# Antibody contacts on a LexA repressor DNA-binding domain-containing protein

Target, a LexA repressor DNA-binding domain-containing protein: MNIRGDHLTEREERILKCIREVIAERGEAPTIREIGRSVGLSSLSSVAYHLEQMEQLAVIRHAER

Starting antibody Fv: VH: QVQLVQSGAEVKKPGSSVKVSCKASGGIVSNLLISWVRQAPGQGLEWMGWIVSSLGKTNYAQKFQGRVIITADESSNTAYMELNSLKSEDTAVYYCAKAHEEESSLWVVFLPGAFDIWGQGTMVTVSS VL: DIVLTQTPLSLPVSLGDQASISCRSSQSLLSSVGDNYLHWYLQKPGQSPKLLIYKASNRFSGVPDRFSGSGSGTDFTLKISRVEAEDLGVYFCSQGSYNFTATFGAGTKLELK

Computed backbone of the complex, before any changes:
């Protein structure tokens, strides 16, 4: 069963854009706080929720270094 | 650099199953997005499914749902594709391939549909 | 399912010619953030496919600069500025959007006249 469907939400697409742009510019991922500012989410738990959903869709995974 | 080496050619009878292996080196298989793609003789490419084992996540093309099982074994660093209830139209070369990644110190972003490293292919012939 | 239509299916060329291959998608491959999830491969006879271009226009590592990709949304083009013998084979486009499935075009065979 796919509770959220098979697609990123618009907000999650913006989060992904933020991640890619910061990696391209700095070689490092943005912090959760930076992501929140970029996409208009003041709650860090809201950003974390979306990142978890994106992981469940296999768009991203944590780098384990 | 990641390399993918597949098991050897197989000849199977209709109704049987085949399990093709894809051993990774230069990377940890459980952290890769590994797709399986087949190519019937003289035909184009057909995506079958993928696995990201570290996330416990698989996805199968609708055509193969119920017949294909994709797994990975961390201890051997090997992914597997098992196709059941074989028919003559399943005669094909079967490839494993990994998705291209955009990496940082915190996240890896998978690029779906862009497969940058491919195994050498495994011919599976289904004949009566 | 997203259908990718390649034209032509066969493209006879002489060495040194410019070649142009089209891929048309039944749905837009442009994300809300401006990326096109359309990719190009070359499969030489007897070999696995090799990635040439990802996200419509980015050359993969080691791909010669005579290969270029362009287009957006539903219409995409792969160009080879001067065809060399090593470029002969079948070219495939693929898509992989946010639904995390992939589909491929039927292929374009680049062959000598």
């Amino acid at each position: 069963m796919n509770i959220r469907g098979d697609h990123l939400t618009e907000r999650e697409e913006r989060i992904l854009k933020c991640i890619r742009e910061v990696i391209a510019e700095r070689g490092e991922a943005p912090t959760i706080r930076e992501i929140g500012r970029s996409v208009g989410l003041s709650s860090l738990s809201s950003v974390a929720y979306h990142l978890e959903q994106m992981e469940q869709l296999a768009v991203i995974r944590h780098a384990e270094r | 650099q990641v390399q993918l080496v597949q098991s050897g050619a197989e000849v199977k009878k209709p109704g049987s199953s085949v399990k093709v292996s894809c051993k990774a080196s230069g990377g940890i298989v459980s952290n890769l997005l590994i797709s399986w793609v087949r190519q019937a003789p003289g035909q184009g490419l057909e995506w079958m499914g993928w696995i990201v084992s570290s996330l416990g996540k698989t996805n199968y093309a609708q055509k193969f749902q119920g017949r294909v099982i994709i797994t990975a074994d961390e201890s051997s660093n090997t992914a597997y594709m098992e196709l059941n209830s074989l028919k003559s139209e399943d005669t094909a070369v079967y490839y494993c391939a990994k998705a291209h990644e955009e990496e940082s110190s915190l996240w890896v972003v998978f690029l779906p549909g862009a497969f940058d490293i491919w195994g050498q292919g495994t011919m599976v012939t289904v004949s009566s | 399912d997203i259908v990718l239509t390649q034209t032509p299916l066969s493209l006879p060329v002489s060495l040194g010619d410019q070649a142009s291959i089209s891929c048309r998608s039944s749905q837009s491959l442009l994300s809300s953030v401006g990326d096109n999830y359309l990719h190009w491969y070359l499969q030489k006879p007897g070999q696995s496919p090799k990635l040439l271009i990802y996200k419509a226009s980015n050359r993969f590592s080691g791909v010669p600069d005579r290969f270029s990709g362009s287009g957006s949304g539903t219409d995409f083009t792969l160009k080879i500025s001067r065809v060399e013998a090593e470029d002969l084979g079948v070219y495939f486009c693929s898509q992989g959007s946010y639904n995390f499935t992939a589909t491929f075009g039927a292929g374009t065979k680049l062959e000598l006249k």

The site spans a target helix bearing Glu13, Lys17, Arg20 and Ile23, a loop at Glu28 and Ala29, and an extended segment from Val59 to Ala63. Heavy CDR-H3 pairs its backbone with that segment, while light CDR-L1 faces the helix. Antibody residues are labelled heavy or light and numbered sequentially along each chain; all other residues are the target's.

All structures and binding outcomes are computed, not measured. Each design is built on and compared with the reference, the best design so far.

## CDR-H3 beside Glu28 and Arg20

With isoleucine in place of heavy Ser105, predicted binding weakens relative to the starting reference. The serine hydrogen-bonds to Glu28, whereas the mutant yields no reliable model of the complex. Losing a hydroxyl beside this carboxylate is a plausible cause.

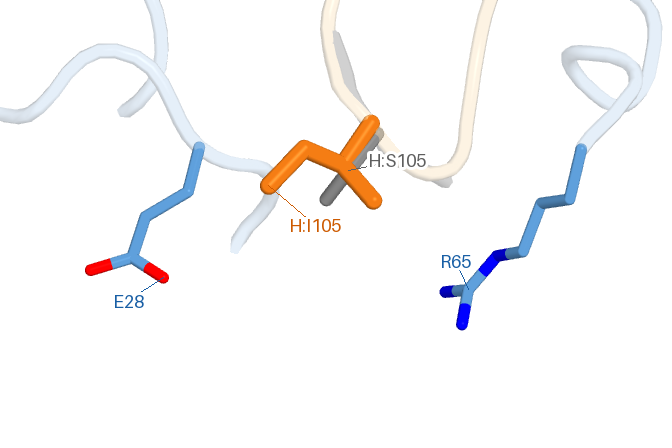
Isoleucine in place of heavy Ser105 near Glu28 and Arg65, with the old side chain gray, the new one orange and target residues blue. In every panel, a dashed line is a polar contact in that particular model; the discussion ignores those that don't recur across predictions.

Taken on its own, aspartate in place of heavy Leu111 appears to favor binding in the model. The leucine makes no consistent target contact, but the aspartate forms a salt bridge with Arg20, suggesting that an idle position now supplies a complementary charge. Light Ser32 and Val33 also gain contacts with Glu10 and Lys17, respectively. This design becomes the reference.

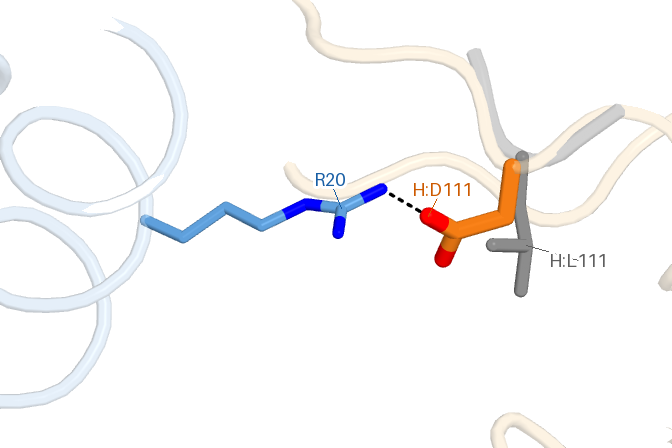
Aspartate in place of heavy Leu111, with Arg20.

## CDR-H2 and CDR-L3

The predicted verdict on serine in place of heavy Lys57, together with phenylalanine in place of light Tyr98, is worse binding. The lysine rests against Gln56 and hydrogen-bonds to its backbone, which the short serine only grazes. The tyrosine contacts Leu8, Leu16, Arg20 and Val59 and hydrogen-bonds to Arg20; phenylalanine, lacking the hydroxyl, holds none of these steadily. Either loss could be responsible, and neither mutation is kept.

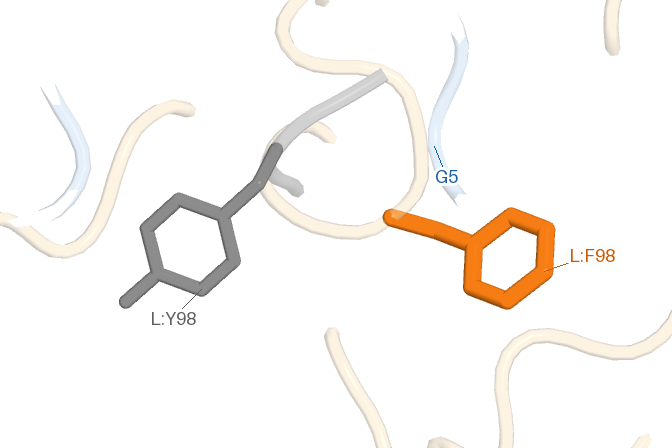
Phenylalanine in place of light Tyr98, with Gly5 and the old binder overlaid on the new pose.

The design with phenylalanine in place of light Asn99 is predicted to bind about as strongly as the reference. Asparagine brushes Asp6 and His7, while the ring lies against both and reaches Leu8 and Leu57. The extra contact brings no evident benefit, so asparagine stays.

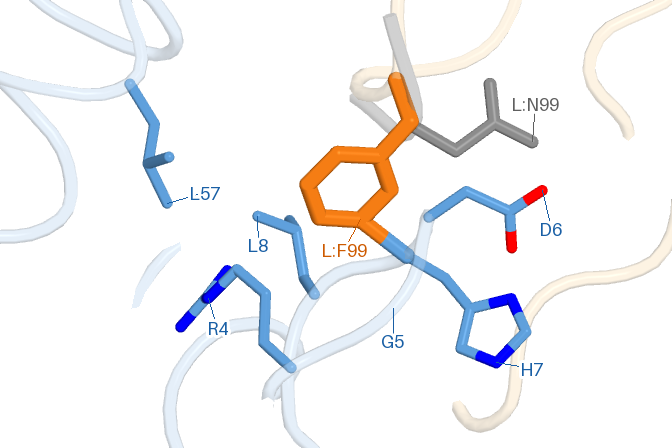
Phenylalanine in place of light Asn99, with Arg4 through Leu8 and Leu57.

## CDR-H3 along the strand and helix

Predicted binding holds with isoleucine in place of heavy Phe110. The backbone hydrogen bond and packing with Val59 persist, although the ring's contacts with Ile60 and Arg61 disappear, as do a few nearby. The backbone pairing may matter more here than the ring. Phenylalanine is retained.

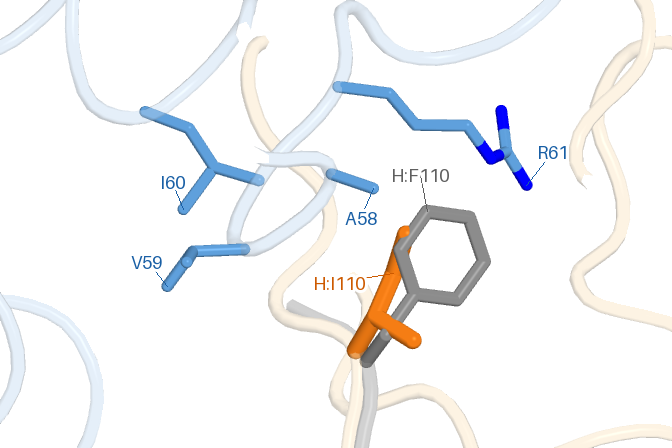
Isoleucine in place of heavy Phe110, with Ala58 through Arg61.

Tyrosine in place of heavy Glu102 amounts to a predicted improvement. It gives up a salt bridge with Arg20 but still lies against that residue and adds Ile23, while heavy Val109 gains contact with Ile19. With heavy Asp111 and light Asp35 available to balance the arginine, covering the helix's nonpolar surface may be worth more than another acid. This design becomes the reference.

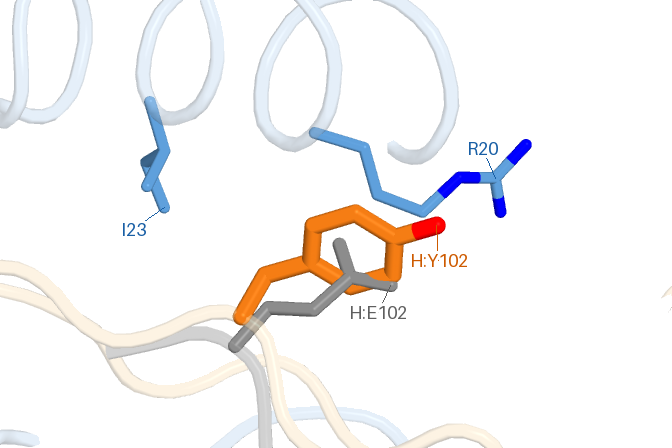
Tyrosine in place of heavy Glu102, with Arg20 and Ile23.

With asparagine in place of heavy Phe110 and valine in place of light Phe100, computed binding weakens. Asparagine keeps the backbone pairing with Val59 and adds a hydrogen bond to the Ala58 backbone, but loses the packing on Arg61. Valine relinquishes the light-chain ring's contacts with Arg4, Leu57 and Val59. New salt bridges to Arg20 and Arg61 elsewhere apparently fail to offset the lost packing, though the two mutations cannot be separated. Both are dropped.

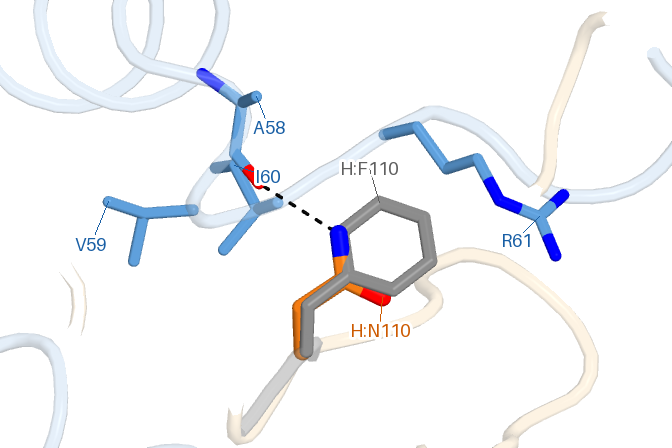
Asparagine in place of heavy Phe110, with Ala58 through Arg61.

Taken together, leucines in place of heavy Ser105 and heavy Phe110 appear to disfavor binding strongly in the model. Leu105 loses the Glu28 hydrogen bond and only skims Gly27 and Ala63. Leu110 keeps its backbone pairing and leans on Val59 instead of Arg61. The earlier isoleucine designs make position 105 the likelier cause, without proving it. The reference stands.

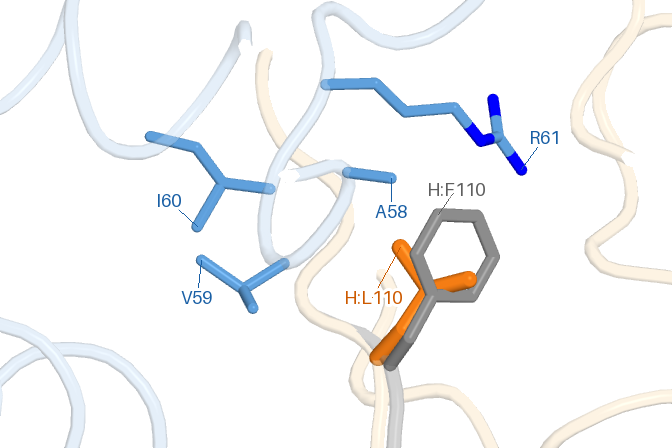
Leucine in place of heavy Phe110, with Ala58 through Arg61.

The computed verdict on tyrosine in place of heavy Trp107 is steady binding. Tryptophan spans Ala29, Leu51, Ile60, Arg61 and His62, whereas tyrosine retains only Ile60 and His62. A smaller aromatic ring seems sufficient but offers no advantage, so tryptophan remains.

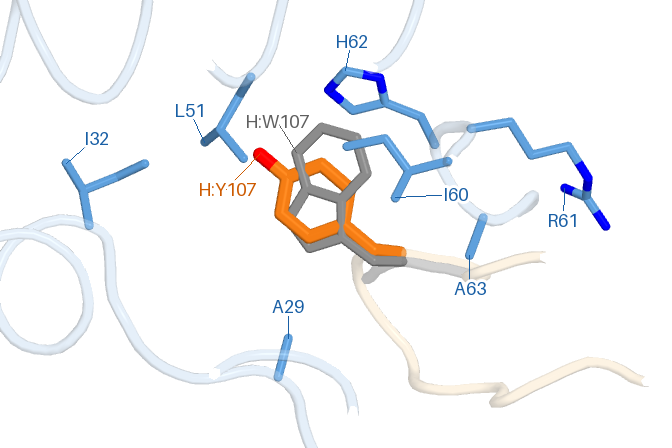
Tyrosine in place of heavy Trp107, with Ala29, Ile32, Leu51 and Ile60 through Ala63.

## CDR-L1 and the middle of CDR-H3

The design with aspartate in place of light Val33 is expected to bind about as well as the reference. Valine lies against Glu13, Arg14 and Lys17. Aspartate keeps only Lys17 of these, hydrogen-bonds to it through the backbone and forms a salt bridge with Arg20. Polar gains may cancel the lost packing, and valine stays.

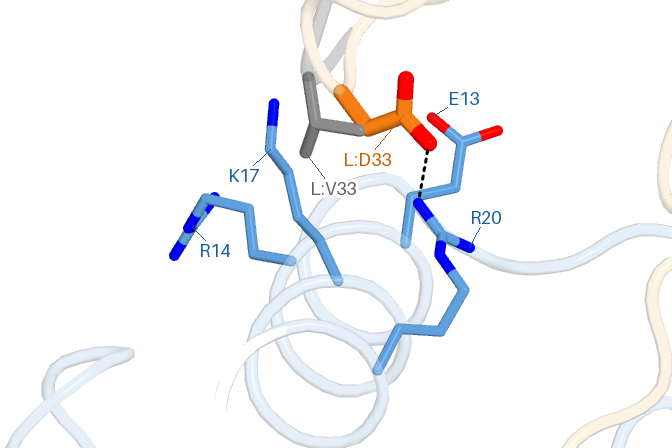
Aspartate in place of light Val33, with Glu13, Arg14, Lys17 and Arg20.

Predicted binding worsens sharply with lysine in place of heavy Ser104. The serine sits against Ile23 and Glu28, and no dependable pose emerges for the mutant. Lysine could in principle pair with Glu28, but the space may be too tight for so long a side chain. The mutation is discarded.

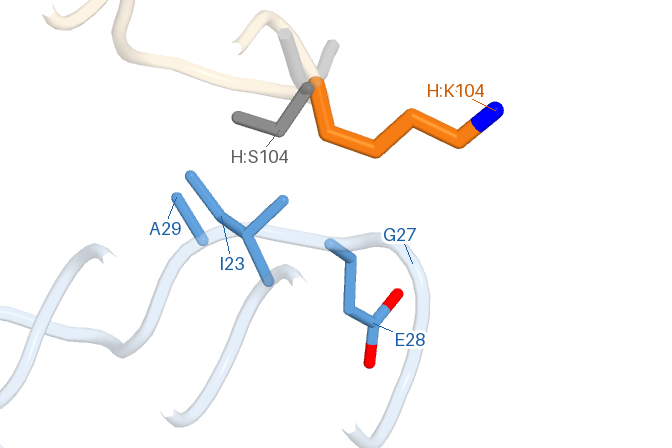
Lysine in place of heavy Ser104, with Ile23 and Gly27 through Ala29.

Lysine in place of heavy Glu103, combined with valine in place of light Ser32, gives a predicted improvement. Position 103 makes only glancing contact with Ile23 and Gly27 before and after. Valine extends the serine's packing on Glu10 to Glu13, probably along the nonpolar parts of these side chains. That is the visible gain, but the charge reversal could also contribute. Both mutations enter the reference.

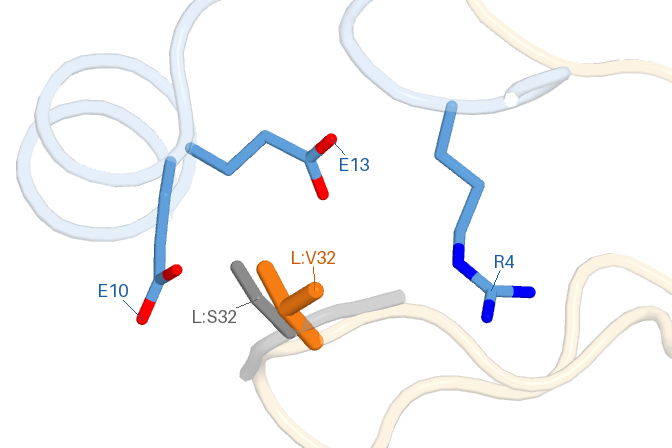
Valine in place of light Ser32, with Arg4, Glu10 and Glu13.

## Around Leu16, Arg61 and Arg20

With leucine in place of heavy Val108, phenylalanine in place of heavy Val109 and arginine in place of light Tyr98, computed binding weakens greatly. In the reference, Val108 pairs its backbone with Arg61, Val109 nestles among Leu16, Ile19, Arg20 and Ile60, and Tyr98 hydrogen-bonds to Arg20. The mutant cannot be placed reliably on the target. Crowding by the larger residues and repulsion between arginines are both possible, and none of the mutations is kept.

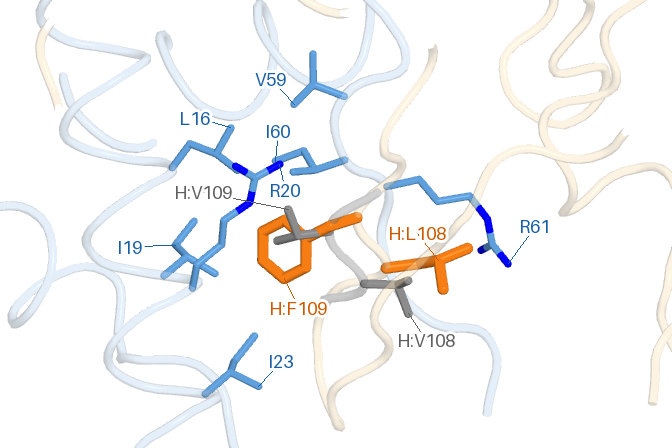
Phenylalanine in place of heavy Val109 and leucine in place of heavy Val108, with Leu16, Ile19, Arg20, Ile23 and Val59 through Arg61.

Taken together, lysine in place of heavy Asn31, glutamate in place of heavy Leu106 and isoleucine in place of heavy Pro112 appear to favor binding in the model. Lys31 preserves the packing and backbone hydrogen bond with Arg61 but brings a like charge close to it. Glu106 keeps the backbone pairing with Ala63, and Ile112 lightly touches Ala58 and Val59, where proline has no stable contact. These contacts do not explain the gain. All three mutations enter the reference.

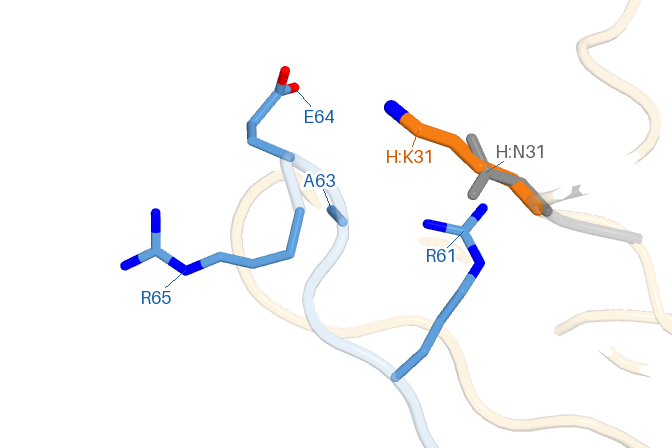
Lysine in place of heavy Asn31, with Arg61 and Ala63 through Arg65.

The predicted verdict on glutamate in place of light Asp35 is unchanged binding. Aspartate forms salt bridges with Lys17 and Arg20; glutamate keeps only the latter, while the backbone of light Val33 gains a hydrogen bond to Lys17. Either acid seems to suit this basic patch, and aspartate stays.

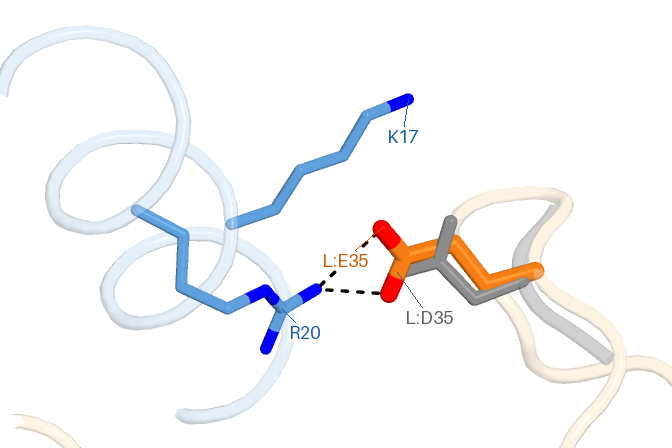
Glutamate in place of light Asp35, with Lys17 and Arg20.

## The whole interface

The best design carries heavy Lys31, Tyr102, Lys103, Glu106, Asp111 and Ile112, plus light Val32. It is modelled with confidence and predicted to bind far better than the starting antibody.

Final design: VH: QVQLVQSGAEVKKPGSSVKVSCKASGGIVSKLLISWVRQAPGQGLEWMGWIVSSLGKTNYAQKFQGRVIITADESSNTAYMELNSLKSEDTAVYYCAKAHEYKSSEWVVFDIGAFDIWGQGTMVTVSS VL: DIVLTQTPLSLPVSLGDQASISCRSSQSLLSVVGDNYLHWYLQKPGQSPKLLIYKASNRFSGVPDRFSGSGSGTDFTLKISRVEAEDLGVYFCSQGSYNFTATFGAGTKLELK

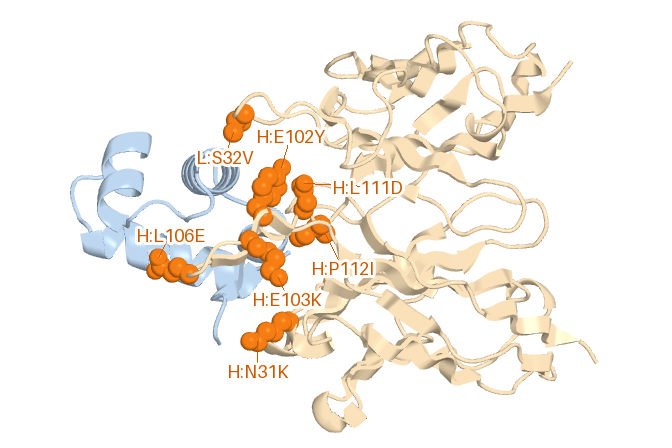
The final complex, with the target pale blue, the binder pale orange and side chains that differ from the start as orange spheres.

The predictions favor a CDR-H3 whose backbone at heavy 106, 108 and 110 pairs with Ala63, Arg61 and Val59. Its side chains are best kept compact and nonpolar at heavy 108 and 109, aromatic at heavy 107, and hydrophobic at heavy 110, where isoleucine also serves. Serines at heavy 104 and 105 suit the surface around Ile23 and Glu28.

Along the helix, the models favor tyrosine at heavy 102 over Arg20 and Ile23, with acids at light 35 and heavy 111, although the Asp111 salt bridge is not a steady feature of the final model. Light Val32 against Glu10 and Glu13 is supported only as part of a pair.

The predictions argue against lysine at heavy 104 and bulky nonpolar residues at heavy 105. On the evidence of combined mutations alone, they also discourage enlarging heavy 108 and 109 or replacing heavy Lys57, light Tyr98 or light Phe100.